The target is N-acetylglucosaminyldiphosphoundecaprenol N-acetyl-beta-D-mannosaminyltransferase from Bacillota.

Target sequence: MRIDVLGVGFDNLTLEEAVEAGMDLVRAPGAHYVVTPNPEIVEVCRADPAVMDIVNHADLVLADGVGVVKGAAMLGTPLKGKVPGIEFAMGLMGKLAKEGRSIYLLGAKPGVAELAGKRLGEQYPGLKIAGTHDGYFKEDAPVVEAIRESGADVVLVCLGAPKQEKWMAKNGTATGAHLLCGLGGSLDVFAGVVERAPKFWCDHGLEWFYRLLKEPRRIGRMMKLPLFLVHVKQEKGKRR

Starting minibinder sequence: MSPEELAAFILKYIAFNAFFINNTDLFGEEDWDVLVETYFLLKAGNPDEAYARFEKLFKENEKAFDEFYSQ

The two are predicted to dock like this:
């Protein structure tokens, strides 16, 4: 069913299959959430059992980028392919638009979610933008209430990992939404204030590295990829 | 090694790990062992020895590494 990569269970889906599974969750009763782990987040999960539990209880666990896909293959249990969070969200929004459904945009600096909402509404005729809220808040309750009052079917949660995963697990049901998607820095891309990393970086699972080059102080976090490869080799030895 | 040299080494090592995972057909188990050993030497505070272990692997693949990152 799910493919284990260092304790994180990944759904083995193509992009198209993942988008349809997401729409099934939107149509189902209750609140559901989607996570899109990369190698850094896998290592965060390994270091923090609470985060591991939240991620593995997600309704969809999608392999964001080539690093996880390559890691699964190195372990002898390959995934069908990568399901980048941005492409999942774009496919989902296309389907939501056709059903006349609504999204709420949560995250980013003040003003960015509003700009993203405007552009997405233009890009996806039929998609309703139920509301927006920046990620700079101290208290969950007013934000949860705003989402509930909006009547949004889906929330794009762009607070950064692991904060967004914790937020979705804690607050998802109270929002009244059927699906919450943890999407990191995607609102900046949708707003056009940050270019998506060039295709080369995205195709090679290096979007995280591209973004970190802009913040060199984060060199310690950059060691998560070498650490991921250490752990994959150790796990491969155990499975022999 | 100086702090500046260490930072440069660590960045190169990280970039090489990314090159490795994207080009696994170019490498064998021994190359992977070098990357693992380098990690633990760095973690243990032995950067000179870590560099000595890593340097040969890097030099043997420097052309392909440079080509990978020049795209």
């Amino acid at each position: 069913m799910r493919i284990d990569v260092l304790g994180v269970g990944f759904d083995n889906l193509t992009l198209e299959e993942a988008v349809e599974a997401g729409m099934d969750l939107v149509r189902a009763p209750g609140a559901h959430y989607v996570v899109t782990p990369n190698p850094e987040i896998v290592e965060v999960c390994r270091a923090d059992p609470a985060v591991m539990d939240i991620v593995n209880h997600a309704d969809l666990v999608l392999a964001d980028g080539v690093g996880v896909v390559k890691g699964a293959a190195m372990l002898g249990t390959p995934l069908k392919g990568k399901v980048p969070g941005i492409e999942f969200a774009m496919g989902l929004m296309g389907k939501l638009a056709k059903e006349g459904r609504s999204i709420y945009l949560l995250g980013a600096k003040p003003g960015v979610a509003e700009l993203a909402g405007k552009r997405l509404g233009e890009q996806y005729p039929g998609l309703k933008i139920a509301g927006t809220h920046d990620g700079y808040f101290k208290e969950d309750a007013p934000v949860v209430e705003a989402i509930r009052e909006s009547g949004a079917d889906v929330v794009l949660v762009c607070l950064g990992a692991p904060k967004q995963e914790k937020w979705m697990a804690k607050n998802g049901t109270a929002t009244g939404a059927h699906l919450l998607c943890g999407l990191g820095g995607s609102l900046d891309v949708f707003a056009g204030v940050v270019e998506r990393a060039p295709k080369f970086w995205c195709d090679h699972g290096l979007e995280w590295f591209y973004r970190l080059l802009k913040e060199p102080r984060r060199i310690g976090r950059m060691m998560k990829l070498p650490l991921f490869l250490v752990h994959v080799k150790q796990e491969k030895g155990k499975r022999r | 090694m100086s702090p500046e040299e260490l930072a440069a080494f660590i960045l190169k090592y990280i970039a090489f790990n990314a090159f490795f995972i994207n080009n696994t057909d170019l490498f064998g188990e021994e190359d992977w062992d070098v990357l693992v050993e380098t990690y633990f030497l760095l973690k243990a505070g032995n950067p000179d020895e870590a560099y000595a272990r890593f340097e040969k692997l890097f030099k043997e693949n420097e052309k392909a590494f440079d080509e990978f990152y020049s795209q």

Every structure and outcome described here comes from a model's prediction, and none from an experiment.

The first trial combines L11F, F68R and Q71E, and predicted binding is weaker than for the starting design. In the binder's first helix, Leu11 rests against the target's Ile219, whereas Phe11 meets Trp208 and Leu212 instead. At the binder's far end, Phe68 lies against the target's Phe200, His204 and Leu206, and Gln71 against Phe200. Neither replacement keeps a steady contact. Charged groups probably suit this largely nonpolar patch poorly, though the three edits cannot be judged separately.

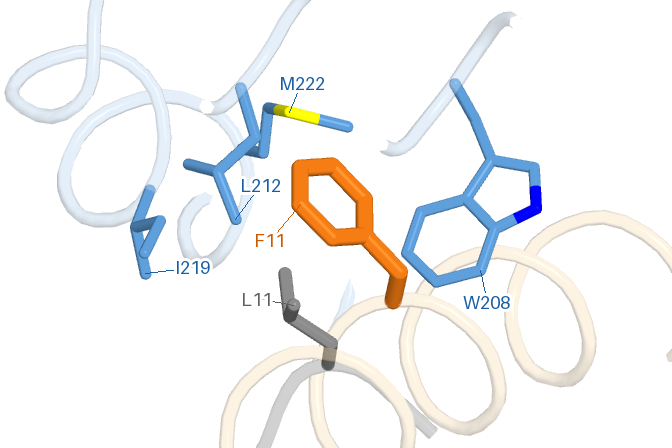
L11F beside the target's Trp208, Leu212 and Ile219, with the old side chain gray, the new one orange and target residues blue. The close-ups each come from a single predicted structure, whose polar contacts are dashed; some don't hold up in repeat predictions, and the text doesn't count them.

Trial 2 applies I14V, F20Y and F40M to the starting design, giving a poorer predicted binder. Val14 keeps the target's Met222 and Met223 as partners, and Tyr20 keeps Met74 and Leu229. In the second helix, however, Phe40 sits against the target's Val230, while the more flexible Met40 only grazes Val230 and Gln234. The binder's Leu11, Tyr13 and Ile21 also lose contact with Ile219, Met223 and Leu229, respectively, suggesting a looser fit along the first helix.

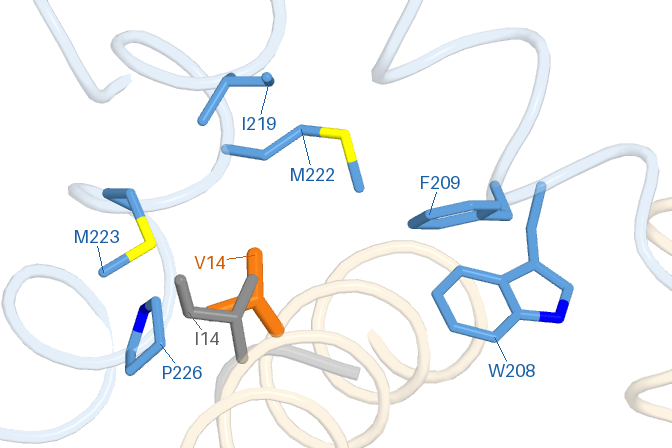
I14V among the target's Phe209, Ile219, Met222 and Met223.

With A7F and L11A in trial 3, predicted binding is much weaker. In the starting design, Ala7 just brushes the target's Ile219, and Leu11, a helical turn away, lies against it. The variant has no reliably modelled placement, so its contacts are unknown. Shortening the leucine may remove useful nonpolar contact, or the new ring may crowd the site.

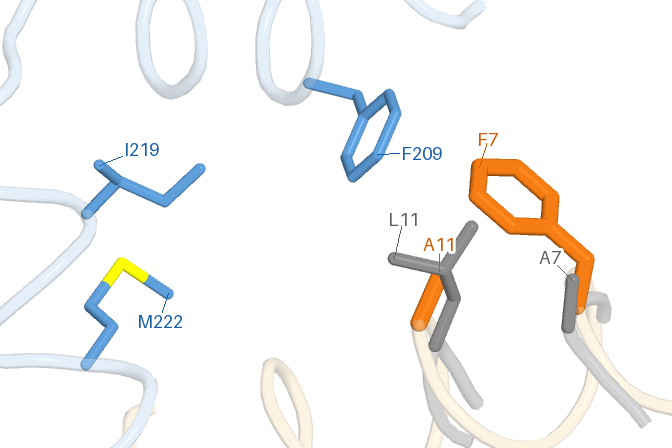
L11A and A7F near the target's Phe209, Ile219 and Met222.

Trial 4 makes the single edit W32F, and the result is a much poorer predicted binder. Trp32, in the second helix, touches the target's Met74, Val232, Lys233 and Lys236 and forms a hydrogen bond to the backbone of Leu229. Phe32 lies against Met74, Leu229 and Lys233, but its smaller ring has no hydrogen-bond donor. The binder's Tyr13 also loses the target's Met223. The missing bond and shorter reach plausibly matter in this sequence context.

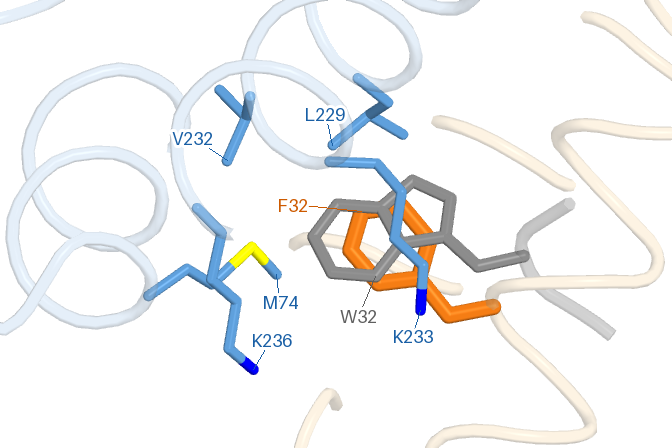
W32F beside the target's Met74, Leu229, Val232, Lys233 and Lys236.

N17G and Q71E come together in trial 5, and predicted binding is far weaker. Asn17, in the first helix, normally nestles against the target's Pro226 and Leu229, while Gln71 touches Phe200. The model cannot place the variant with confidence. Glycine removes the side chain and tends to destabilize a helix, which makes it a suspect, but Q71E may contribute too.

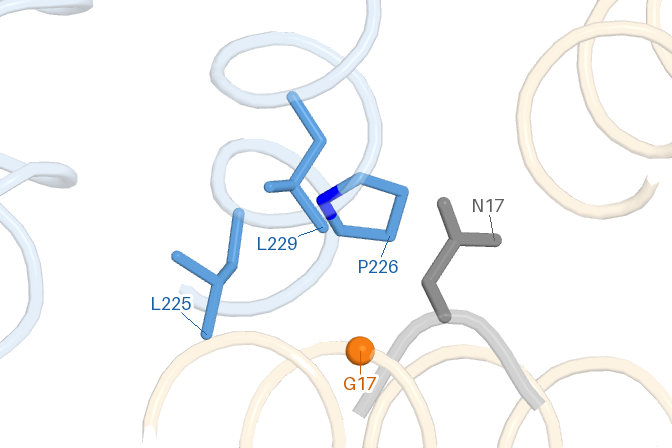
N17G near the target's Leu225, Pro226 and Leu229.

Trial 6 combines A7E, W32F and F65Y, and predicted binding is stronger. Glu7 makes fuller contact with the target's Ile219 than alanine does, presumably through its methylene groups. Phe32 has the same partners as in trial 4, and position 65, in the third helix, has no steady target contact before or after. The binder's Ile14 and Ala18 both gain contact with the target's Phe209. Since W32F alone fares badly, A7E, F65Y or both apparently offset its cost or change its effect, perhaps by reseating the first helix. All three edits are carried forward in what is now the best design so far.

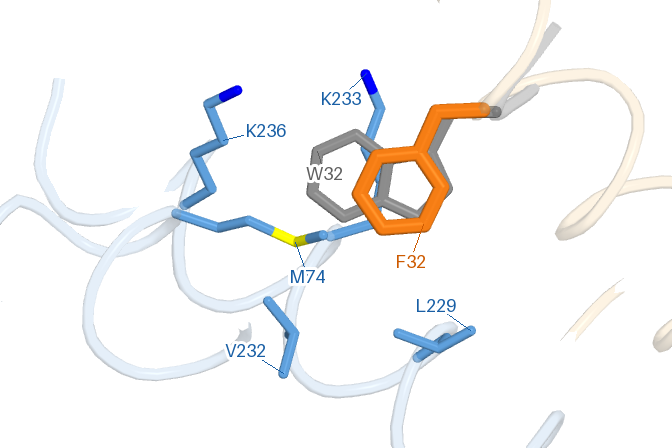
W32F with the target's Met74, Leu229, Val232, Lys233 and Lys236.

Trial 7 adds L11E, E29A and F32Y, yielding a far poorer predicted binder than the best design so far. No dependable arrangement of the complex emerges. L11E puts a charge where leucine meets the target's nonpolar Ile219. E29A removes an acid that here only skims the target's Lys233 and Lys236, and F32Y adds a hydroxyl to the ring lying against Met74, Leu229 and Lys233. Any of these could be responsible.

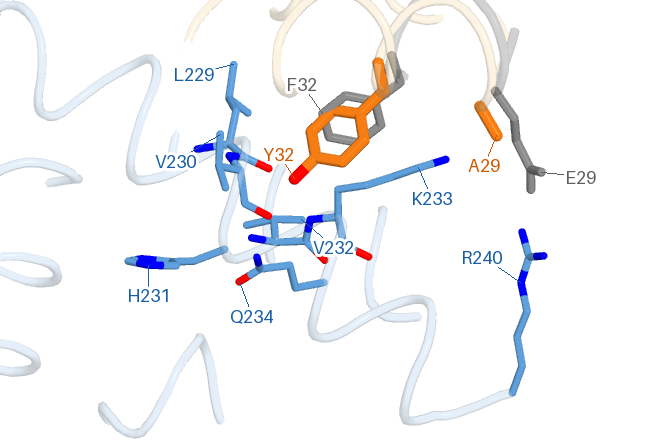
F32Y and E29A near the target's Leu229, Val232 and Lys233, with the variant laid onto the earlier design's pose.

In trial 8, L6K and E60R make a better predicted binder. Neither position 6, in the first helix, nor position 60, in the third, touches the target steadily before or after. The only gain is between the binder's Ile10 and the target's Ile219, so contacts explain little. An indirect effect of the added positive charge on this acidic binder is possible. Both edits join the best design so far.

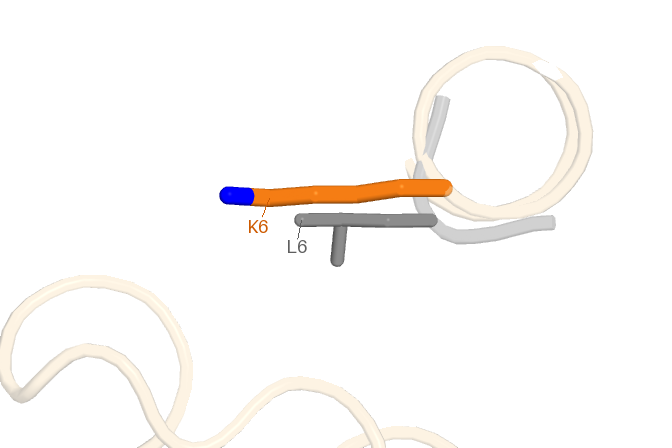
L6K, with no target residue close enough to be drawn.

Trial 9 pairs I14V with F68W, and predicted binding is essentially unchanged. Val14 keeps the target's Phe209 and Met222 but exchanges Met223 for Pro226, while the binder's Ile10 picks up Met223. Trp68 lies against the target's Phe200 and His204, just as Phe68 does. Each edit preserves the character of its side chain, which may explain why the pair is tolerated. Neither is kept.

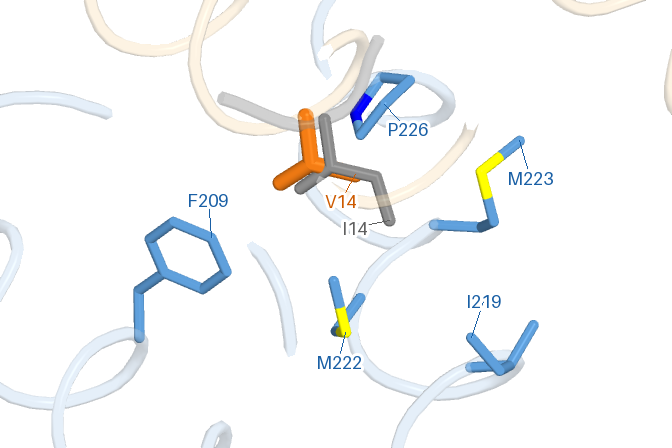
I14V beside the target's Phe209, Met222, Met223 and Pro226.

Trial 10 brings together I14V, Y39M and Y69M, and predicted binding is much weaker. Val14 retains the isoleucine's partners and adds the target's Pro226. Met39 reaches the same target residues as Tyr39: Met223, Pro226, Leu227 and Val230. The clearer change is in the third helix, where Tyr69 lies against the target's Phe200 and Trp201 but Met69 scarcely reaches Trp201. The binder's Ile10 gains Met223, while Leu11 loses Ile219. Because trial 9 tolerates Val14, suspicion falls on the loss of one or both tyrosine rings.

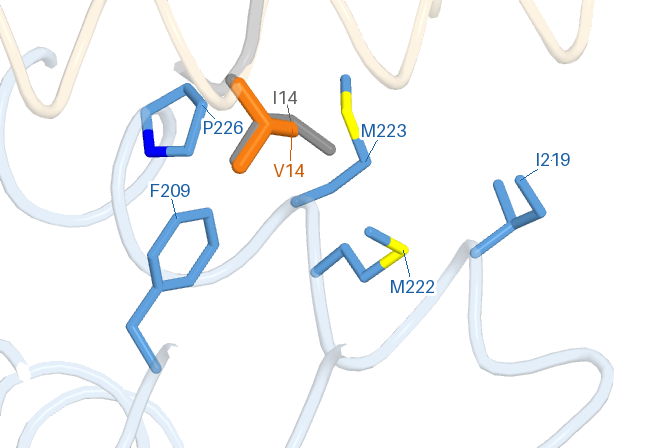
I14V among the target's Phe209, Ile219, Met222, Met223 and Pro226.

A15V stands alone in trial 11 and gives stronger predicted binding. Both alanine and valine make only glancing contact with the target's Phe209, but the neighboring binder residue Ile14 gains contact with Ile219. The extra bulk may settle the first helix against the target's nonpolar surface. Val15 becomes part of the best design so far.

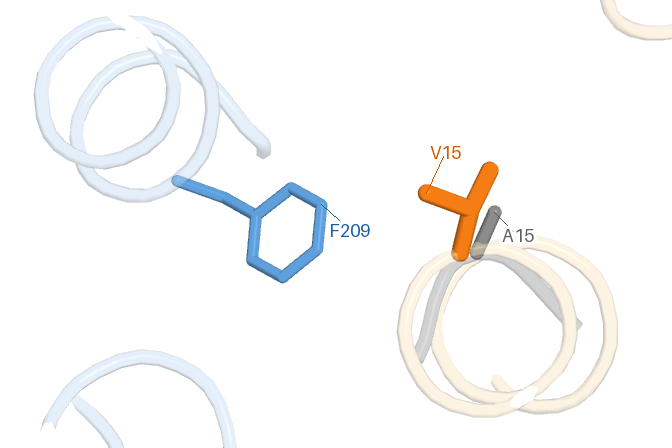
A15V beside the target's Phe209.

Trial 12 introduces F32L, D33E and F68L, and the variant is a much poorer predicted binder. Its position on the target is uncertain. The edits remove the ring that meets the target's Met74, Leu229 and Lys233, lengthen the acid that forms a salt bridge with Lys233, and remove the ring beside Phe200 and His204. Keeping nonpolar character and charge is apparently not enough, so shape probably matters at one or more of these sites.

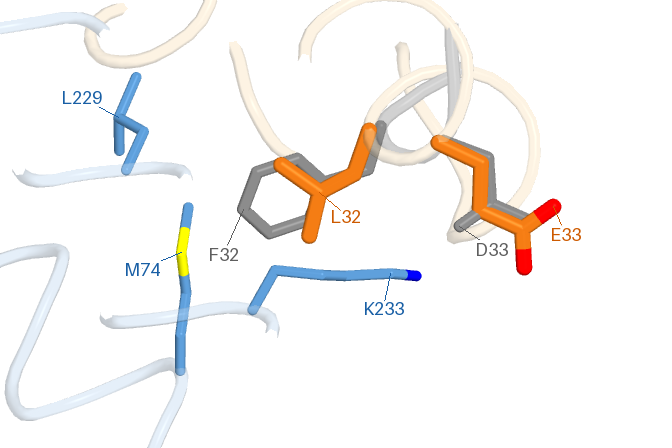
F32L and D33E near the target's Met74, Leu229 and Lys233, with the variant laid onto the earlier design's pose.

For trial 13, the edits are F20L, F40V and F68L, and predicted binding is far weaker. In the best design so far, these phenylalanines meet the target's Leu229, its Val230, and its Phe200 and His204, respectively. With smaller aliphatic side chains, the model finds no convincing complex. Lost packing surface is a likely cause, though F68L, shared with trial 12, is never tested alone.

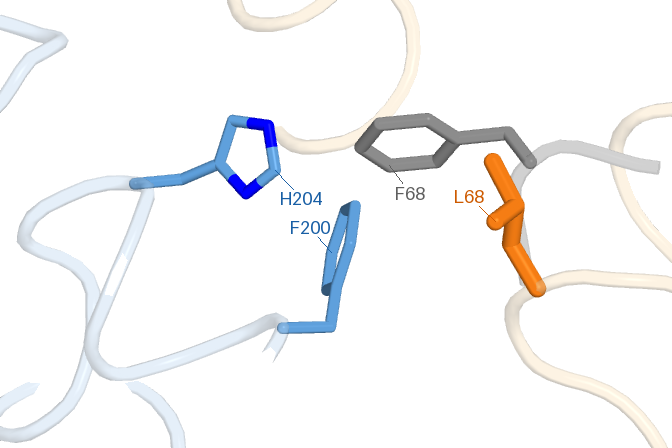
F68L beside the target's Phe200 and His204.

Trial 14 makes only N17D, which produces a far poorer predicted binder. Asn17 is tucked against the target's Leu225, Pro226 and Leu229, and the aspartate variant cannot be placed reliably. The two side chains are nearly the same size, so the likely problem is burying a charge among nonpolar residues. Together with trial 5, this suggests a site suited to a compact, neutral side chain.

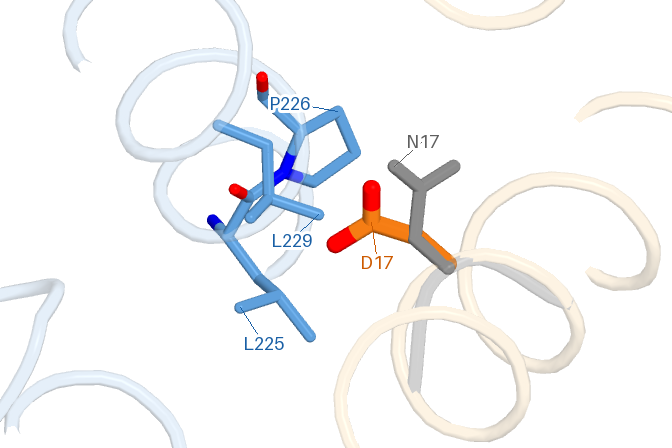
N17D near the target's Leu225, Pro226 and Leu229, with the variant laid onto the earlier design's pose.

With N22W and F32Q in trial 15, predicted binding is much weaker. Asn22 touches the target's His204 and hydrogen-bonds to its backbone. In the variant, the binder shifts, and Trp22 lies against the target's Gly67, Lys70, Gly71, Met74, Phe228, Leu229 and Val232, bonding to the backbone of Leu225. Gln32 forms a hydrogen bond with the target's Lys233 but loses Met74. Along the first helix, Ile14, Val15 and Ala18 gain contacts, while Leu11 loses the target's Ile219 and Met222, and Tyr13 loses Met223. The new contacts apparently fail to repay the loss of the earlier fit.

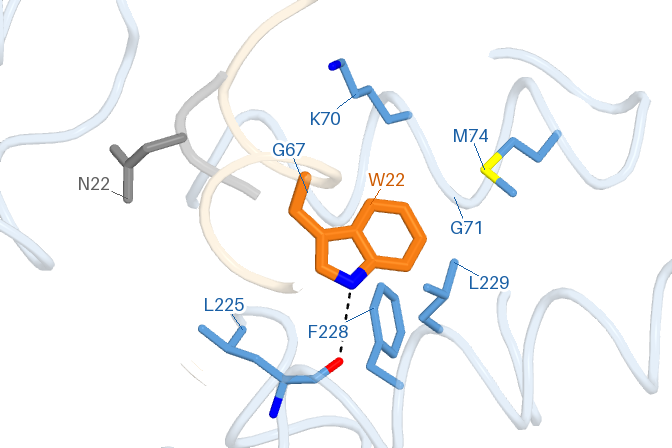
N22W near the target's Lys70, Met74, Leu225, Phe228 and Leu229, with the old binder laid onto the new pose.

The best design overall comes from trial 11 and carries L6K, A7E, A15V, W32F, E60R and F65Y. It has a confidently modelled interface and is a far better predicted binder than the starting design.

Final sequence: MSPEEKEAFILKYIVFNAFFINNTDLFGEEDFDVLVETYFLLKAGNPDEAYARFEKLFKRNEKAYDEFYSQ

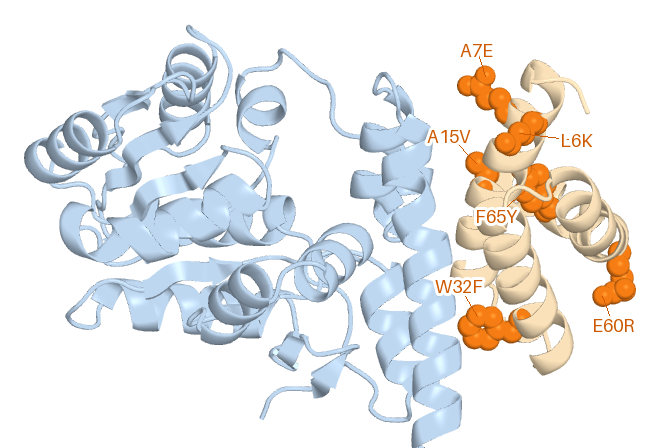
The final complex, with the target pale blue, the binder pale orange and side chains that differ from the start shown as orange spheres.

Against this target, the predictions favor a largely nonpolar binding face with a few well-placed polar groups. In the first helix, the binder's Leu11, Tyr13, Ile14 and Ala18 cover the target's surface around Phe209, Ile219, Met222 and Met223, with valine preferred to alanine at position 15. Neutral Asn17 fits against the target's Pro226 and its flanking leucines, Phe20 and Ile21 meet Leu229, and Asn22 bonds to the backbone of His204.

In the second helix, the favored design has an aromatic ring at position 32, where phenylalanine succeeds only with accompanying edits. The binder's Val36, Tyr39 and Phe40 surround the target's Val230, and the acids Glu29 and Asp33 pair with Lys233, with Glu29 also reaching Lys236. In the third helix, aromatic residues at positions 68 and 69 suit the target's Phe200, Trp201 and His204.

The predictions argue most directly against a negative charge at binder position 17. Combined edits also caution against shrinking or charging Leu11, replacing the interface rings with aliphatic or polar side chains, and adding bulk at position 22. Positions with little or no target contact remain worth varying, since predicted binding can strengthen through them as well.